Biochemist: Which surface does this 63-residue minibinder cover on its target, the bacterial HTH-type transcriptional repressor GlcR?

The target sequence is: MPTLEAEARRAKILDLLKEKGQVRVAELAKLLGVSQVTVRADLDALERSGRLRRLRGGAVLWEARRAELPLEITRTLHAREKEAIGKKAASLVKDGDVILLDVGSTTTEMAKALSPNLRDVVVITSALNIALLLESHPGITVIVTGGRLRPLQHSLVNPFGTLLLEELNADKAFLGCNGVHPERGFTNTNLEEAEVKKAMVRAAREVYFLADHSKLLQVAAARIAPLEAATALITDRKAGKETLESLRQAGLQVEIA

The starting binder is: MSRIERFQLRVIDLWKELGIDDNEYEEFAVIAYFIYKDYGGDIEKSLEDVREVLESVVEARRQ

Co-folded model of the target and the binder:
């Protein structure tokens, strides 16, 4: 039951939080021309709705699901689970394969786990960090998709990010995602990355999604593919039994790393 | 190891110290990252504010 004025003021507070990451009650009161009591009430209401967390004398942004973090940070989250998933995915690569290797912290762990004994493998990737990681591997030829660089994720996207993928027929694709859902399929936070991922799915005979348990039952803004497009999902041991059952009942093959 | 990765590893140590559930790590990582940027990459100043946030959340849950 907030007034239209209160809703507009709270929207402004959220805009300031997006810009600054945190705000202080005294600063907001001055900027918005209202009392500190009013600002505290607004911050309390926004906290109850899950949009921010209160601090002593202020608030910080809380919309973590929609935020994009640098790869250097995401690599530290669920790192053991991502390492296990990466190792299992790497074990699927055989001599002579042409593979697509997507951006992300889990696919980076897969790249790190590729056997030094692999021979005659071609890796096509949209991830500059993965390309550099594999540059010195004697049995792997690395092809970089091209495109516009997104620096935080080291990912190459449109314009020009899908042109090469349209010309390829790969044996296997290994993709990350932000959500795996029985009805909504595989989804991604970033729309431009989703377009590259869609092209990878179309270009490969076998399609593997690599996702730790925190991605299960989540839905992000952009659709990558329906569940039936995947040969398998590879996830970690912390995935819940009911969650795995719902995904398998929807027809998804699930491998546990 | 990059400066931001060193910072994040210190943040993870705080999460473990304070008993933060791993289902919340990503949400707390966003907060920590904004604090880090706000201090221009100063790890120690950032960790002071990150600790304050985490302690505030833990205290609120006990109430």
């Amino acid at each position: 039951m907030p007034t239209l004025e209160a809703e507009a003021r709270r929207a402004k507070i959220l805009d300031l939080l997006k810009e600054k990451g945190q705000v202080r009650v005294a600063e907001l009161a001055k900027l918005l021309g209202v009392s500190q009591v009013t600002v505290r009430a607004d911050l309390d209401a926004l906290e109850r709705s899950g949009r921010l967390r209160r601090l002593r004398g202020g608030a910080v942004l809380w919309e973590a699901r929609r935020a994009e973090l640098p790869l250097e940070i995401t690599r530290t989250l669920h790192a053991r689970e991502k390492e296990a998933i990466g190792k299992k995915a790497a074990s699927l690569v055989k001599d002579g394969d042409v593979i697509l290797l997507d951006v992300g912290s889990t696919t980076t762990e897969m790249a790190k786990a590729l056997s030094p004994n692999l021979r005659d493998v071609v890796v096509i990737t949209s991830a500059l960090n993965i390309a550099l990681l594999l540059e010195s591997h004697p049995g792997i030829t690395v092809i970089v998709t091209g495109g516009r660089l997104r620096p935080l994720q080291h990912s190459l996207v449109n314009p020009f990010g899908t042109l090469l993928l349209e010309e390829l027929n790969a044996d296997k694709a290994f993709l990350g995602c932000n959500g795996v859902h029985p009805e909504r399929g595989f989804t991604n936070t970033n729309l431009e990355e989703a377009e590259v991922k869609k092209a990878m799915v179309r270009a490969a005979r076998e399609v593997y999604f690599l996702a730790d348990h925190s991605k299960l039952l989540q839905v992000a803004a952009a659709r990558i593919a329906p569940l039936e497009a995947a040969t398998a999902l590879i996830t970690d041991r912390k995935a819940g039994k009911e969650t795995l059952e719902s995904l398998r009942q929807a027809g998804l093959q699930v491998e546990i790393a | 190891m990059s400066r931001i990765e060193r910072f994040q590893l210190r943040v993870i140590d705080l999460w473990k110290e304070l008993g933060i559930d791993d289902n919340e790590y990503e949400e707390f990582a966003v907060i920590a990252y904004f604090i880090y940027k706000d201090y221009g990459g100063d790890i120690e100043k950032s960790l002071e504010d990150v600790r304050e946030v985490l302690e505030s959340v833990v205290e609120a849950r006990r109430q």

Structural biologist: Its first two helices lie across a largely nonpolar stretch of the target that includes Trp62, Leu69, Pro70, Ile73, Thr76 and Leu77. Helix 2 also reaches target Gly21 and Gln22, while helix 3 meets target Leu55 and Arg56. Every structure and binding effect we discuss is computed, not measured.

Biochemist: How does p.Glu26Lys + p.Phe34Tyr + p.Asp38Ser compare with the starting design, our incumbent?

Structural biologist: It is about level by the score, so the incumbent stays. These helix 2 mutations come with a different pose. Binder position 26 loses target Leu77, and 34 moves from target Gly21 to Pro70 and Ile73. Position 38 trades a hydrogen bond with target Gln22 for bonds to Arg65 and the backbone of Arg66 and Ala67.

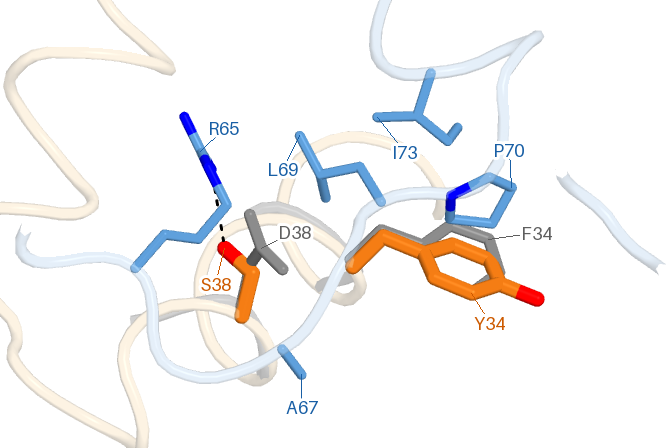
The p.Asp38Ser + p.Phe34Tyr sites, with the old binder laid onto the new pose, show old side chains in gray, new ones in orange and target Arg65, Ala67, Pro70 and Ile73 in blue. These views use one predicted model apiece and draw its polar contacts as dashes; the text counts only contacts that most of the models share.

Biochemist: What about p.Glu5Arg, in helix 1?

Structural biologist: That mutant is far inferior by the score. Binder Glu5 only grazes target Glu72 and Thr76, yet with arginine no reliable complex is predicted. Repulsion from nearby target Arg75 is a possible cause.

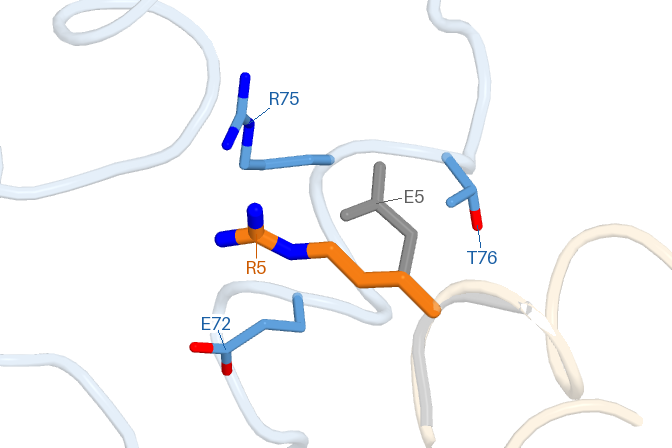
Here p.Glu5Arg is overlaid on the earlier pose beside target Glu72, Arg75 and Thr76.

Biochemist: And p.Gln8Met + p.Glu24Trp + p.Ala29Ile?

Structural biologist: Inferior by the score, with its placement uncertain. In the incumbent, Gln8 rests on target Ile73 and Thr76, and binder Ala29 on target Leu77, while binder Glu24 has no lasting partner. Isoleucine might crowd a space that suits alanine, but its effect is not isolated.

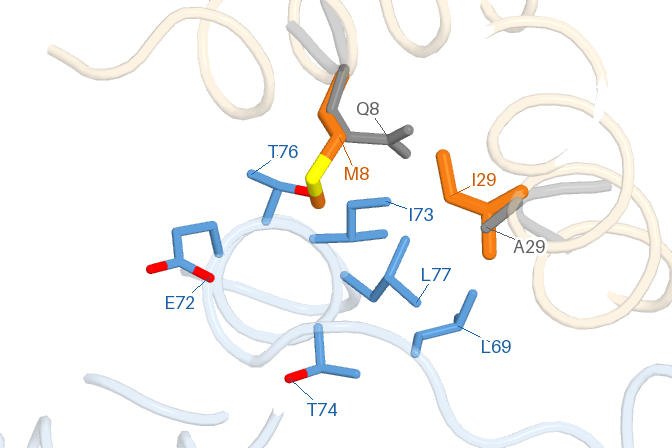
The earlier pose frames p.Gln8Met + p.Ala29Ile with target Leu69, Ile73, Thr76 and Leu77.

Biochemist: How does p.Gln8Ala + p.Tyr25Ile + p.Glu52Ala fare?

Structural biologist: It too is inferior by the score and lacks a dependable pose. The alanines remove side chains that lie against target Ile73 and Thr76 and form a salt bridge with target Arg56. Binder Tyr25 only brushes target Leu77 beforehand. Any of these changes could contribute.

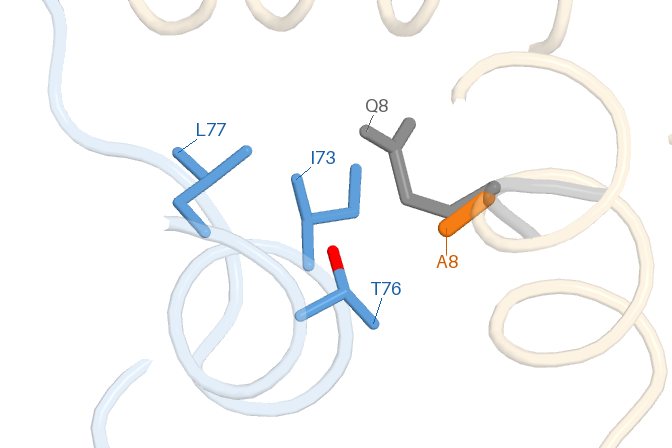
Target Ile73, Thr76 and Leu77 appear with p.Gln8Ala, placed on the earlier pose.

Biochemist: What does p.Asp22Pro do?

Structural biologist: It leaves the score essentially unchanged and is not kept. Binder Asp22 touches target His78 and pairs with Lys238, whereas proline holds neither. Elsewhere, binder Ile35 gains target Val60. Proline is often tolerated at the start of a helix, as here in helix 2, and the salt bridge seems dispensable.

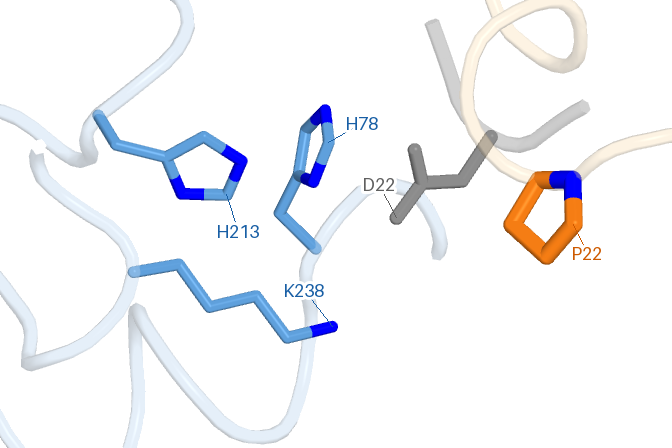
The p.Asp22Pro site is shown with target His78, His213 and Lys238.

Biochemist: And p.Asp22Lys + p.Asn23Asp + p.Glu24Ala, in the same region?

Structural biologist: Far inferior by the score, and the binder cannot be placed with confidence. Its positions 23 and 24 have no stable target contacts to lose. Since proline is tolerated at 22, I suspect something beyond the missing salt bridge, perhaps a positive charge facing target Lys238.

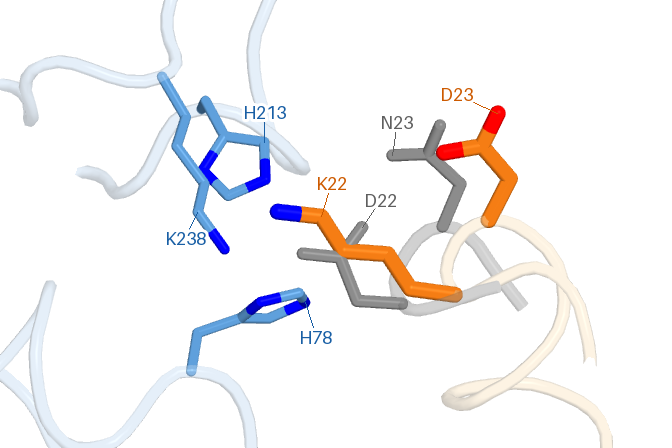
Overlaid on the earlier pose, p.Asp22Lys + p.Asn23Asp appears with target His78, His213 and Lys238.

Biochemist: What comes of p.Gln8Ile + p.Asp38Gln + p.Val53Phe?

Structural biologist: Roughly a tie by the score, so the incumbent remains. Binder Ile8 keeps target Ile73 and Thr76, position 38 shifts its hydrogen bond from target Gln22 to the Lys20 backbone, and binder Phe53 reaches target Arg53 as well as Leu55. Salt bridges also appear to target Arg24, Arg75 and Lys215, so extra contacts need not improve predicted binding.

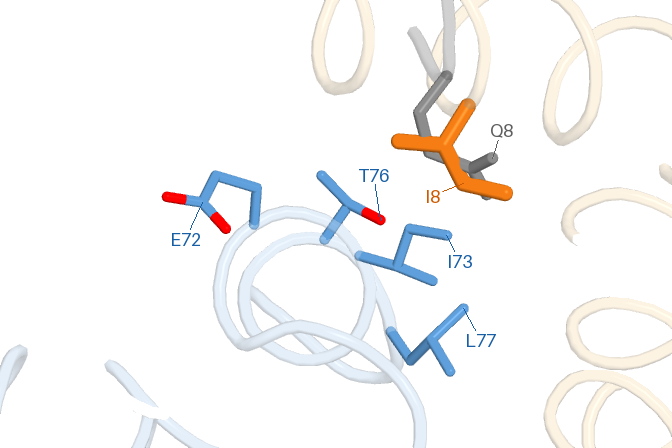
Target Glu72, Ile73, Thr76 and Leu77 are drawn around p.Gln8Ile.

Biochemist: How about p.Ile4Arg + p.Glu26Thr + p.Tyr33Met?

Structural biologist: By the score it is far inferior, with no trustworthy pose. Originally, binder Ile4 meets target Glu72 and Ile73, binder Glu26 meets target Leu77, and binder Tyr33 covers target Leu69, Pro70 and Ile73. Adding charge and removing a ring may both suit this nonpolar patch poorly.

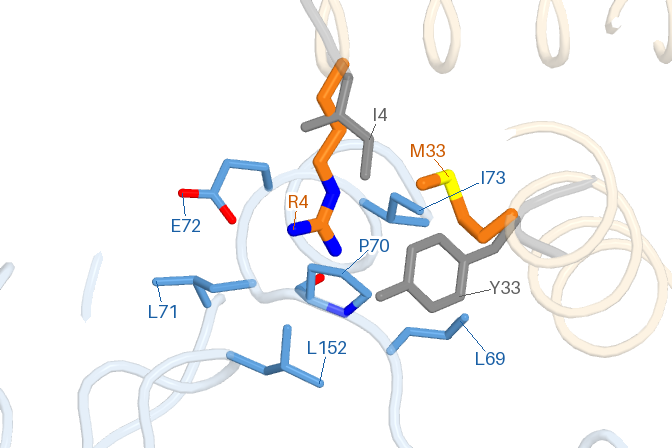
The earlier pose carries p.Tyr33Met + p.Ile4Arg beside target Leu69, Pro70, Glu72 and Ile73.

Biochemist: And p.Glu52Arg, in helix 3?

Structural biologist: This mutant is inferior by the score, and its docking is uncertain. Binder Glu52 forms a salt bridge with target Arg56, so reversing the charge plausibly turns attraction into repulsion.

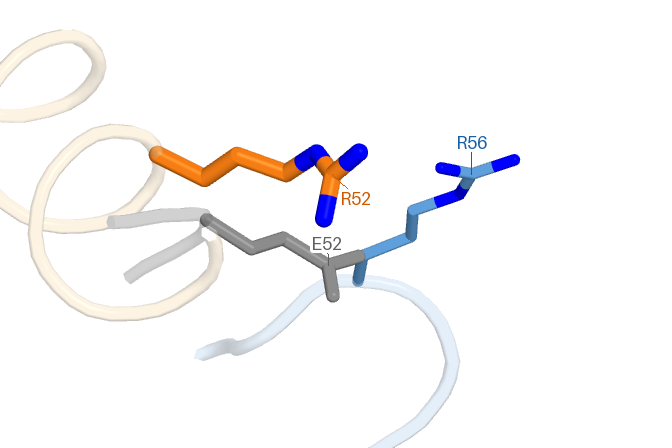
The p.Glu52Arg mutation is shown with target Arg56.

Biochemist: What happens with p.Gln8Gly + p.Phe34Asn + p.Asp38Phe?

Structural biologist: It is superior by the score and becomes the incumbent. Where binder Asp38 hydrogen bonds to target Gln22, phenylalanine spreads over target Gln22, Arg24, Leu55, Gly57 and Gly58, and its backbone bonds to Arg24. Binder Asn34 retains the old ring's contact with target Gly21, adds Val60, and hydrogen bonds to the Gly21 and Leu61 backbone. Binder Gly8 gives up most of its position's packing. Elsewhere, binder Tyr25 gains target His78 and binder Ile35 gains target Val60, while binder Val53 leaves target Leu55.

Glycines leave room for a ring to lie close, and an amide suits exposed backbone, so both helix 2 mutations may help. Neither is tested alone.

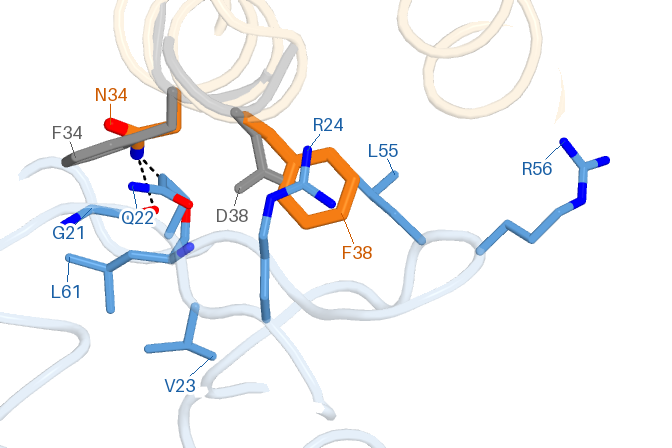
With the old binder laid onto the new pose, p.Asp38Phe + p.Phe34Asn appears among target Gly21, Gln22, Arg24, Leu55 and Leu61.

Biochemist: On that background, how does p.Glu5Gly + p.Leu9Phe + p.Tyr25Arg do?

Structural biologist: It is inferior by the score. Binder position 9 loses target Thr76, and binder positions 22 and 25 stop packing against target His78. Binder Asp22 also loses its hydrogen bond to target His213. Position 5 remains peripheral, although another glycine could destabilize helix 1.

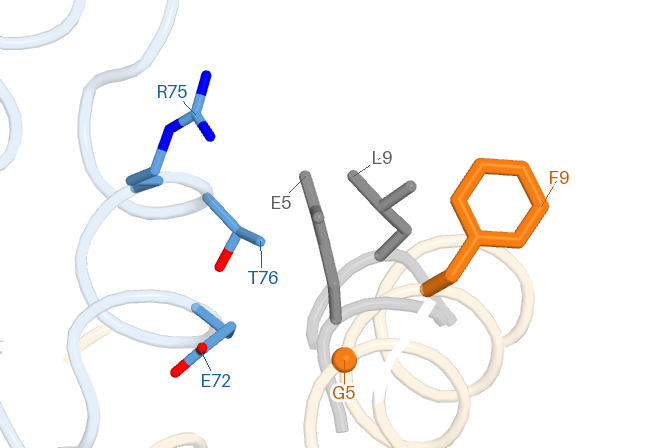
Target Glu72, Arg75 and Thr76 accompany p.Glu5Gly + p.Leu9Phe.

Biochemist: And p.Gly8Asp + p.Tyr25Glu + p.Glu26Gln?

Structural biologist: Also inferior by the score. Binder Asp8 gains packing on target Ile73 and Thr76, hydrogen bonding to the latter, but binder Leu9 loses that threonine. Binder positions 22 and 25 again lose their packing against target His78, while 26 stays marginal. The losses may outweigh the new bond.

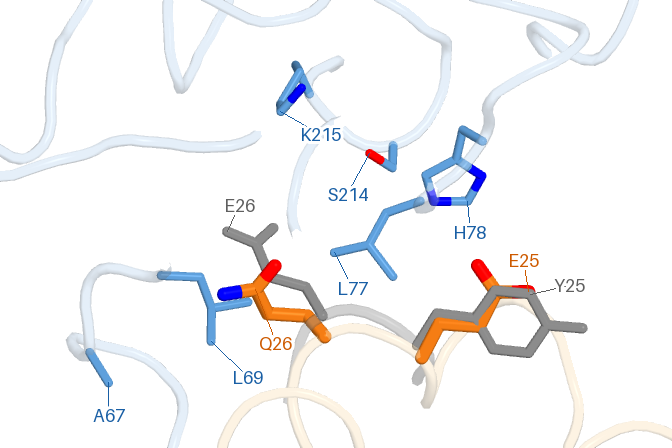
The p.Glu26Gln + p.Tyr25Glu sites are drawn with target Ala67, Leu69, Leu77, His78 and Lys215.

Biochemist: Where does p.Phe7Gly + p.Glu26Arg + p.Asp49Thr land?

Structural biologist: About even by the score, and it is not carried forward. Binder Arg26 replaces glancing contacts with hydrogen bonds to the backbone of target Ala64 and Ala67. Position 49 keeps target Leu55, and position 7 has no steady partner either way. Binder Ile4 loses target Pro70, possibly offsetting the gain.

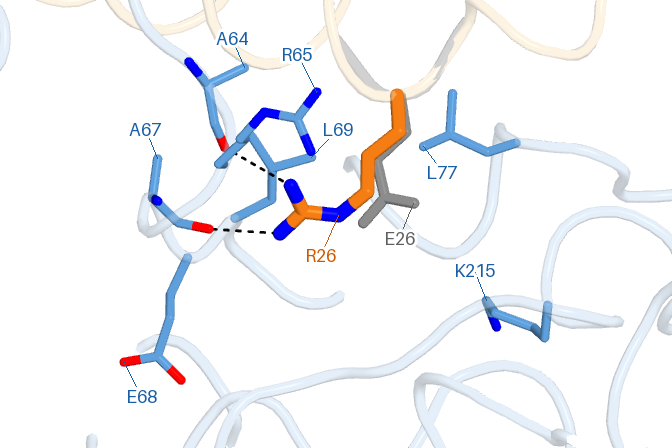
Here p.Glu26Arg appears with target Ala64, Ala67, Leu69, Leu77 and Lys215.

Biochemist: What about p.Phe28Met + p.Tyr33Leu + p.Asn34Ser?

Structural biologist: That mutant is far inferior by the score. Along helix 2, position 28 loses target Trp62, and 33 keeps target Pro70 but loses Leu69 and Ile73. Serine at 34 still bonds to the backbone of target Gly21, but not Leu61. Binder Lys37 also loses its bond to the target Lys20 backbone. The smaller side chains seem unable to span the same surface.

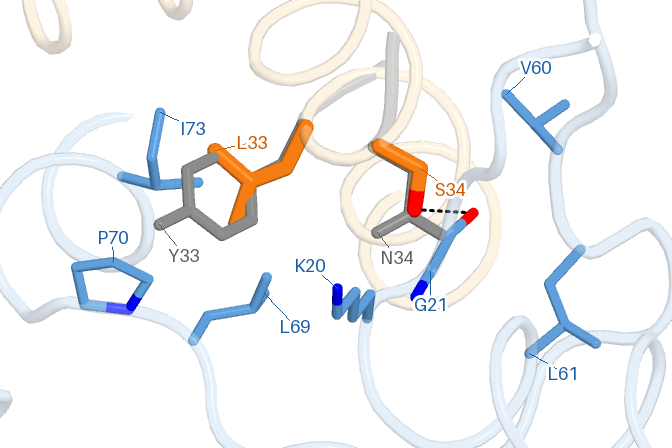
Target Gly21, Val60, Leu61, Leu69, Pro70 and Ile73 are shown with p.Asn34Ser + p.Tyr33Leu.

Biochemist: And p.Ile12Val?

Structural biologist: Superior by the score, making it the new incumbent. Both side chains rest against target Thr76 from helix 1. The gain belongs to this single mutation, but the contacts do not explain it.

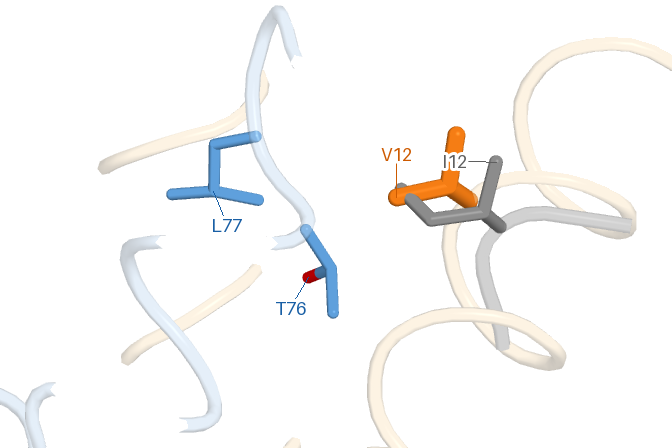
The p.Ile12Val site is shown beside target Thr76 and Leu77.

Biochemist: How does p.Ile4Leu + p.Trp15Met + p.Ser46Ala compare?

Structural biologist: It is far superior by the score and takes over as incumbent. Binder Leu4 keeps target Pro70 and Ile73 but drops Glu72. Methionine at 15 only skims target Leu77, where tryptophan packs, and position 46 in helix 3 has no lasting target contact before or after. Binder Glu26 even loses a salt bridge to target Lys215. These contacts hardly explain the gain. Leucine and alanine favor helices more than isoleucine and serine do, so a steadier fold is one possibility.

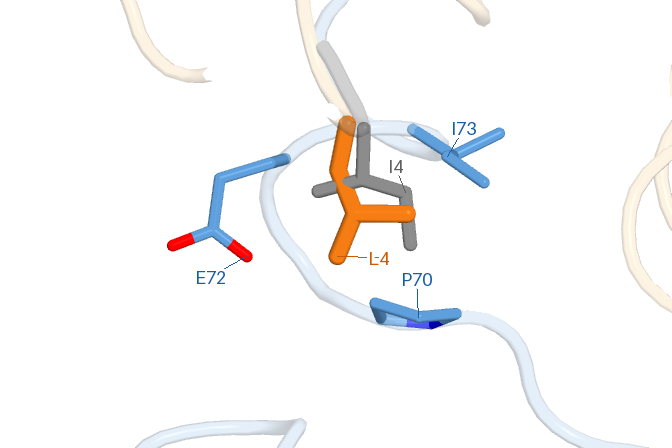
Target Pro70, Glu72 and Ile73 are drawn with p.Ile4Leu.

Biochemist: What does p.Val12Ile + p.Lys16Glu + p.Ser56Glu give?

Structural biologist: A mutant that is inferior by the score. Binder Ile12 touches target Leu77 as well as Thr76, position 16 remains without a steady partner, and 56 exchanges a hydrogen bond to target Arg53 for a salt bridge. Binder Asp22, however, loses hydrogen bonds to target His78 and His213. The result fits the earlier preference for valine, though the glutamates may contribute.

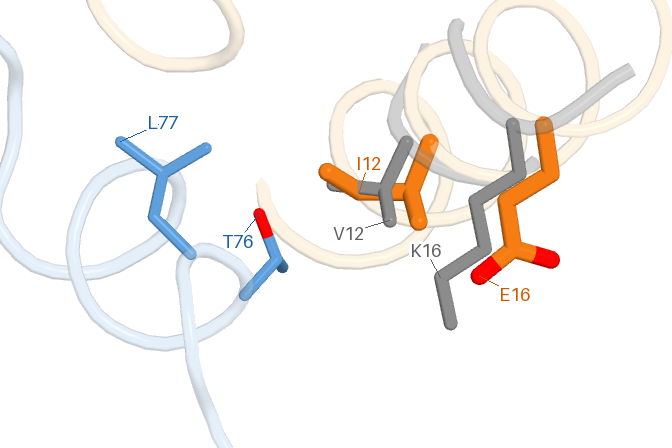
The p.Val12Ile + p.Lys16Glu sites appear with target Thr76 and Leu77.

Biochemist: And p.Met15Tyr + p.Asp22Asn + p.Tyr33Arg?

Structural biologist: By the score, far inferior. Binder Arg33 holds target Pro70 but loses Leu69 and Ile73. Binder Asn22 still touches target His78, without aspartate's hydrogen bonds or salt bridge, and position 15 still just grazes target Leu77. Gains elsewhere, including a salt bridge from binder Glu5 to target Arg75, apparently do not compensate. Every mutant replacing binder Tyr33 is far inferior, though each carries other mutations.

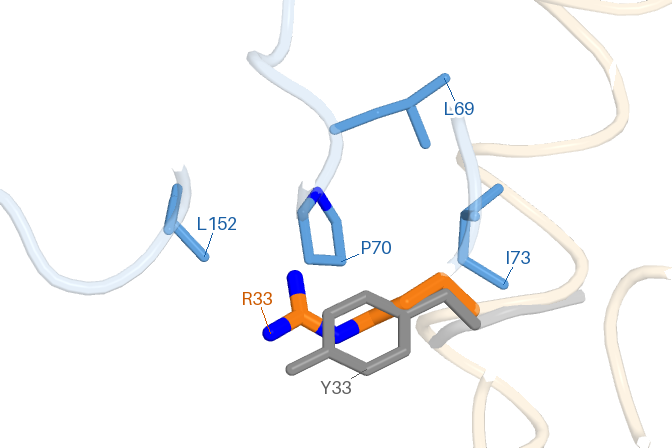
Here p.Tyr33Arg is drawn with target Leu69, Pro70, Ile73 and Leu152.

Biochemist: Which design is best overall?

Structural biologist: The one carrying p.Ile4Leu + p.Gln8Gly + p.Ile12Val + p.Trp15Met + p.Phe34Asn + p.Asp38Phe + p.Ser46Ala. It is far superior to the start by the score, and its interface is predicted with confidence.

Its sequence is: MSRLERFGLRVVDLMKELGIDDNEYEEFAVIAYNIYKFYGGDIEKALEDVREVLESVVEARRQ

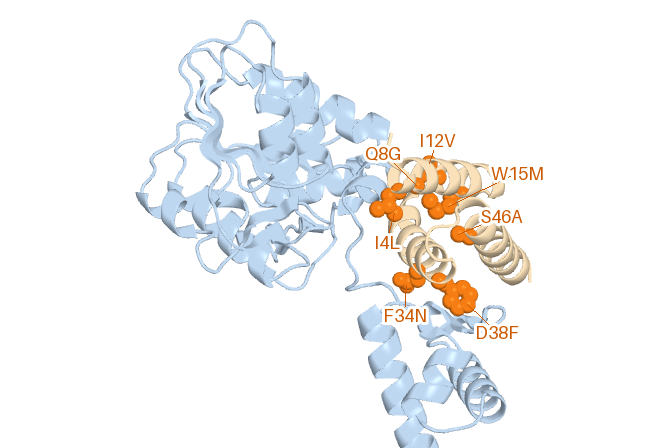
The whole final complex shows the target in pale blue and the binder in pale orange, with side chains that differ from the start as orange spheres.

Biochemist: So what does this target want from a binder?

Structural biologist: The predictions favor an interface centered on helix 2, with tyrosine at 33 across target Leu69, Pro70 and Ile73, asparagine at 34 bonding to target backbone, and phenylalanine at 38 over the patch around target Leu55 and Gly57. Nonpolar binder residues at 29, 30, 31 and 35 cover target Leu77, Leu69, Trp62 and Val60, respectively.

In helix 1, they favor aliphatic side chains: leucine at 4 against target Pro70 and Ile73, and leucine at 9 and valine at 12 against target Thr76. Methionine at 15 and, in helix 3, alanine at 46 accompany the largest gain, but of the retained mutations only valine at 12 is supported in isolation.

The predictions argue against arginine at binder positions 5 and 52, both near target arginines. Less directly, they disfavor lysine at 22, losing the ring at 33, and sacrificing broad packing to gain a polar contact.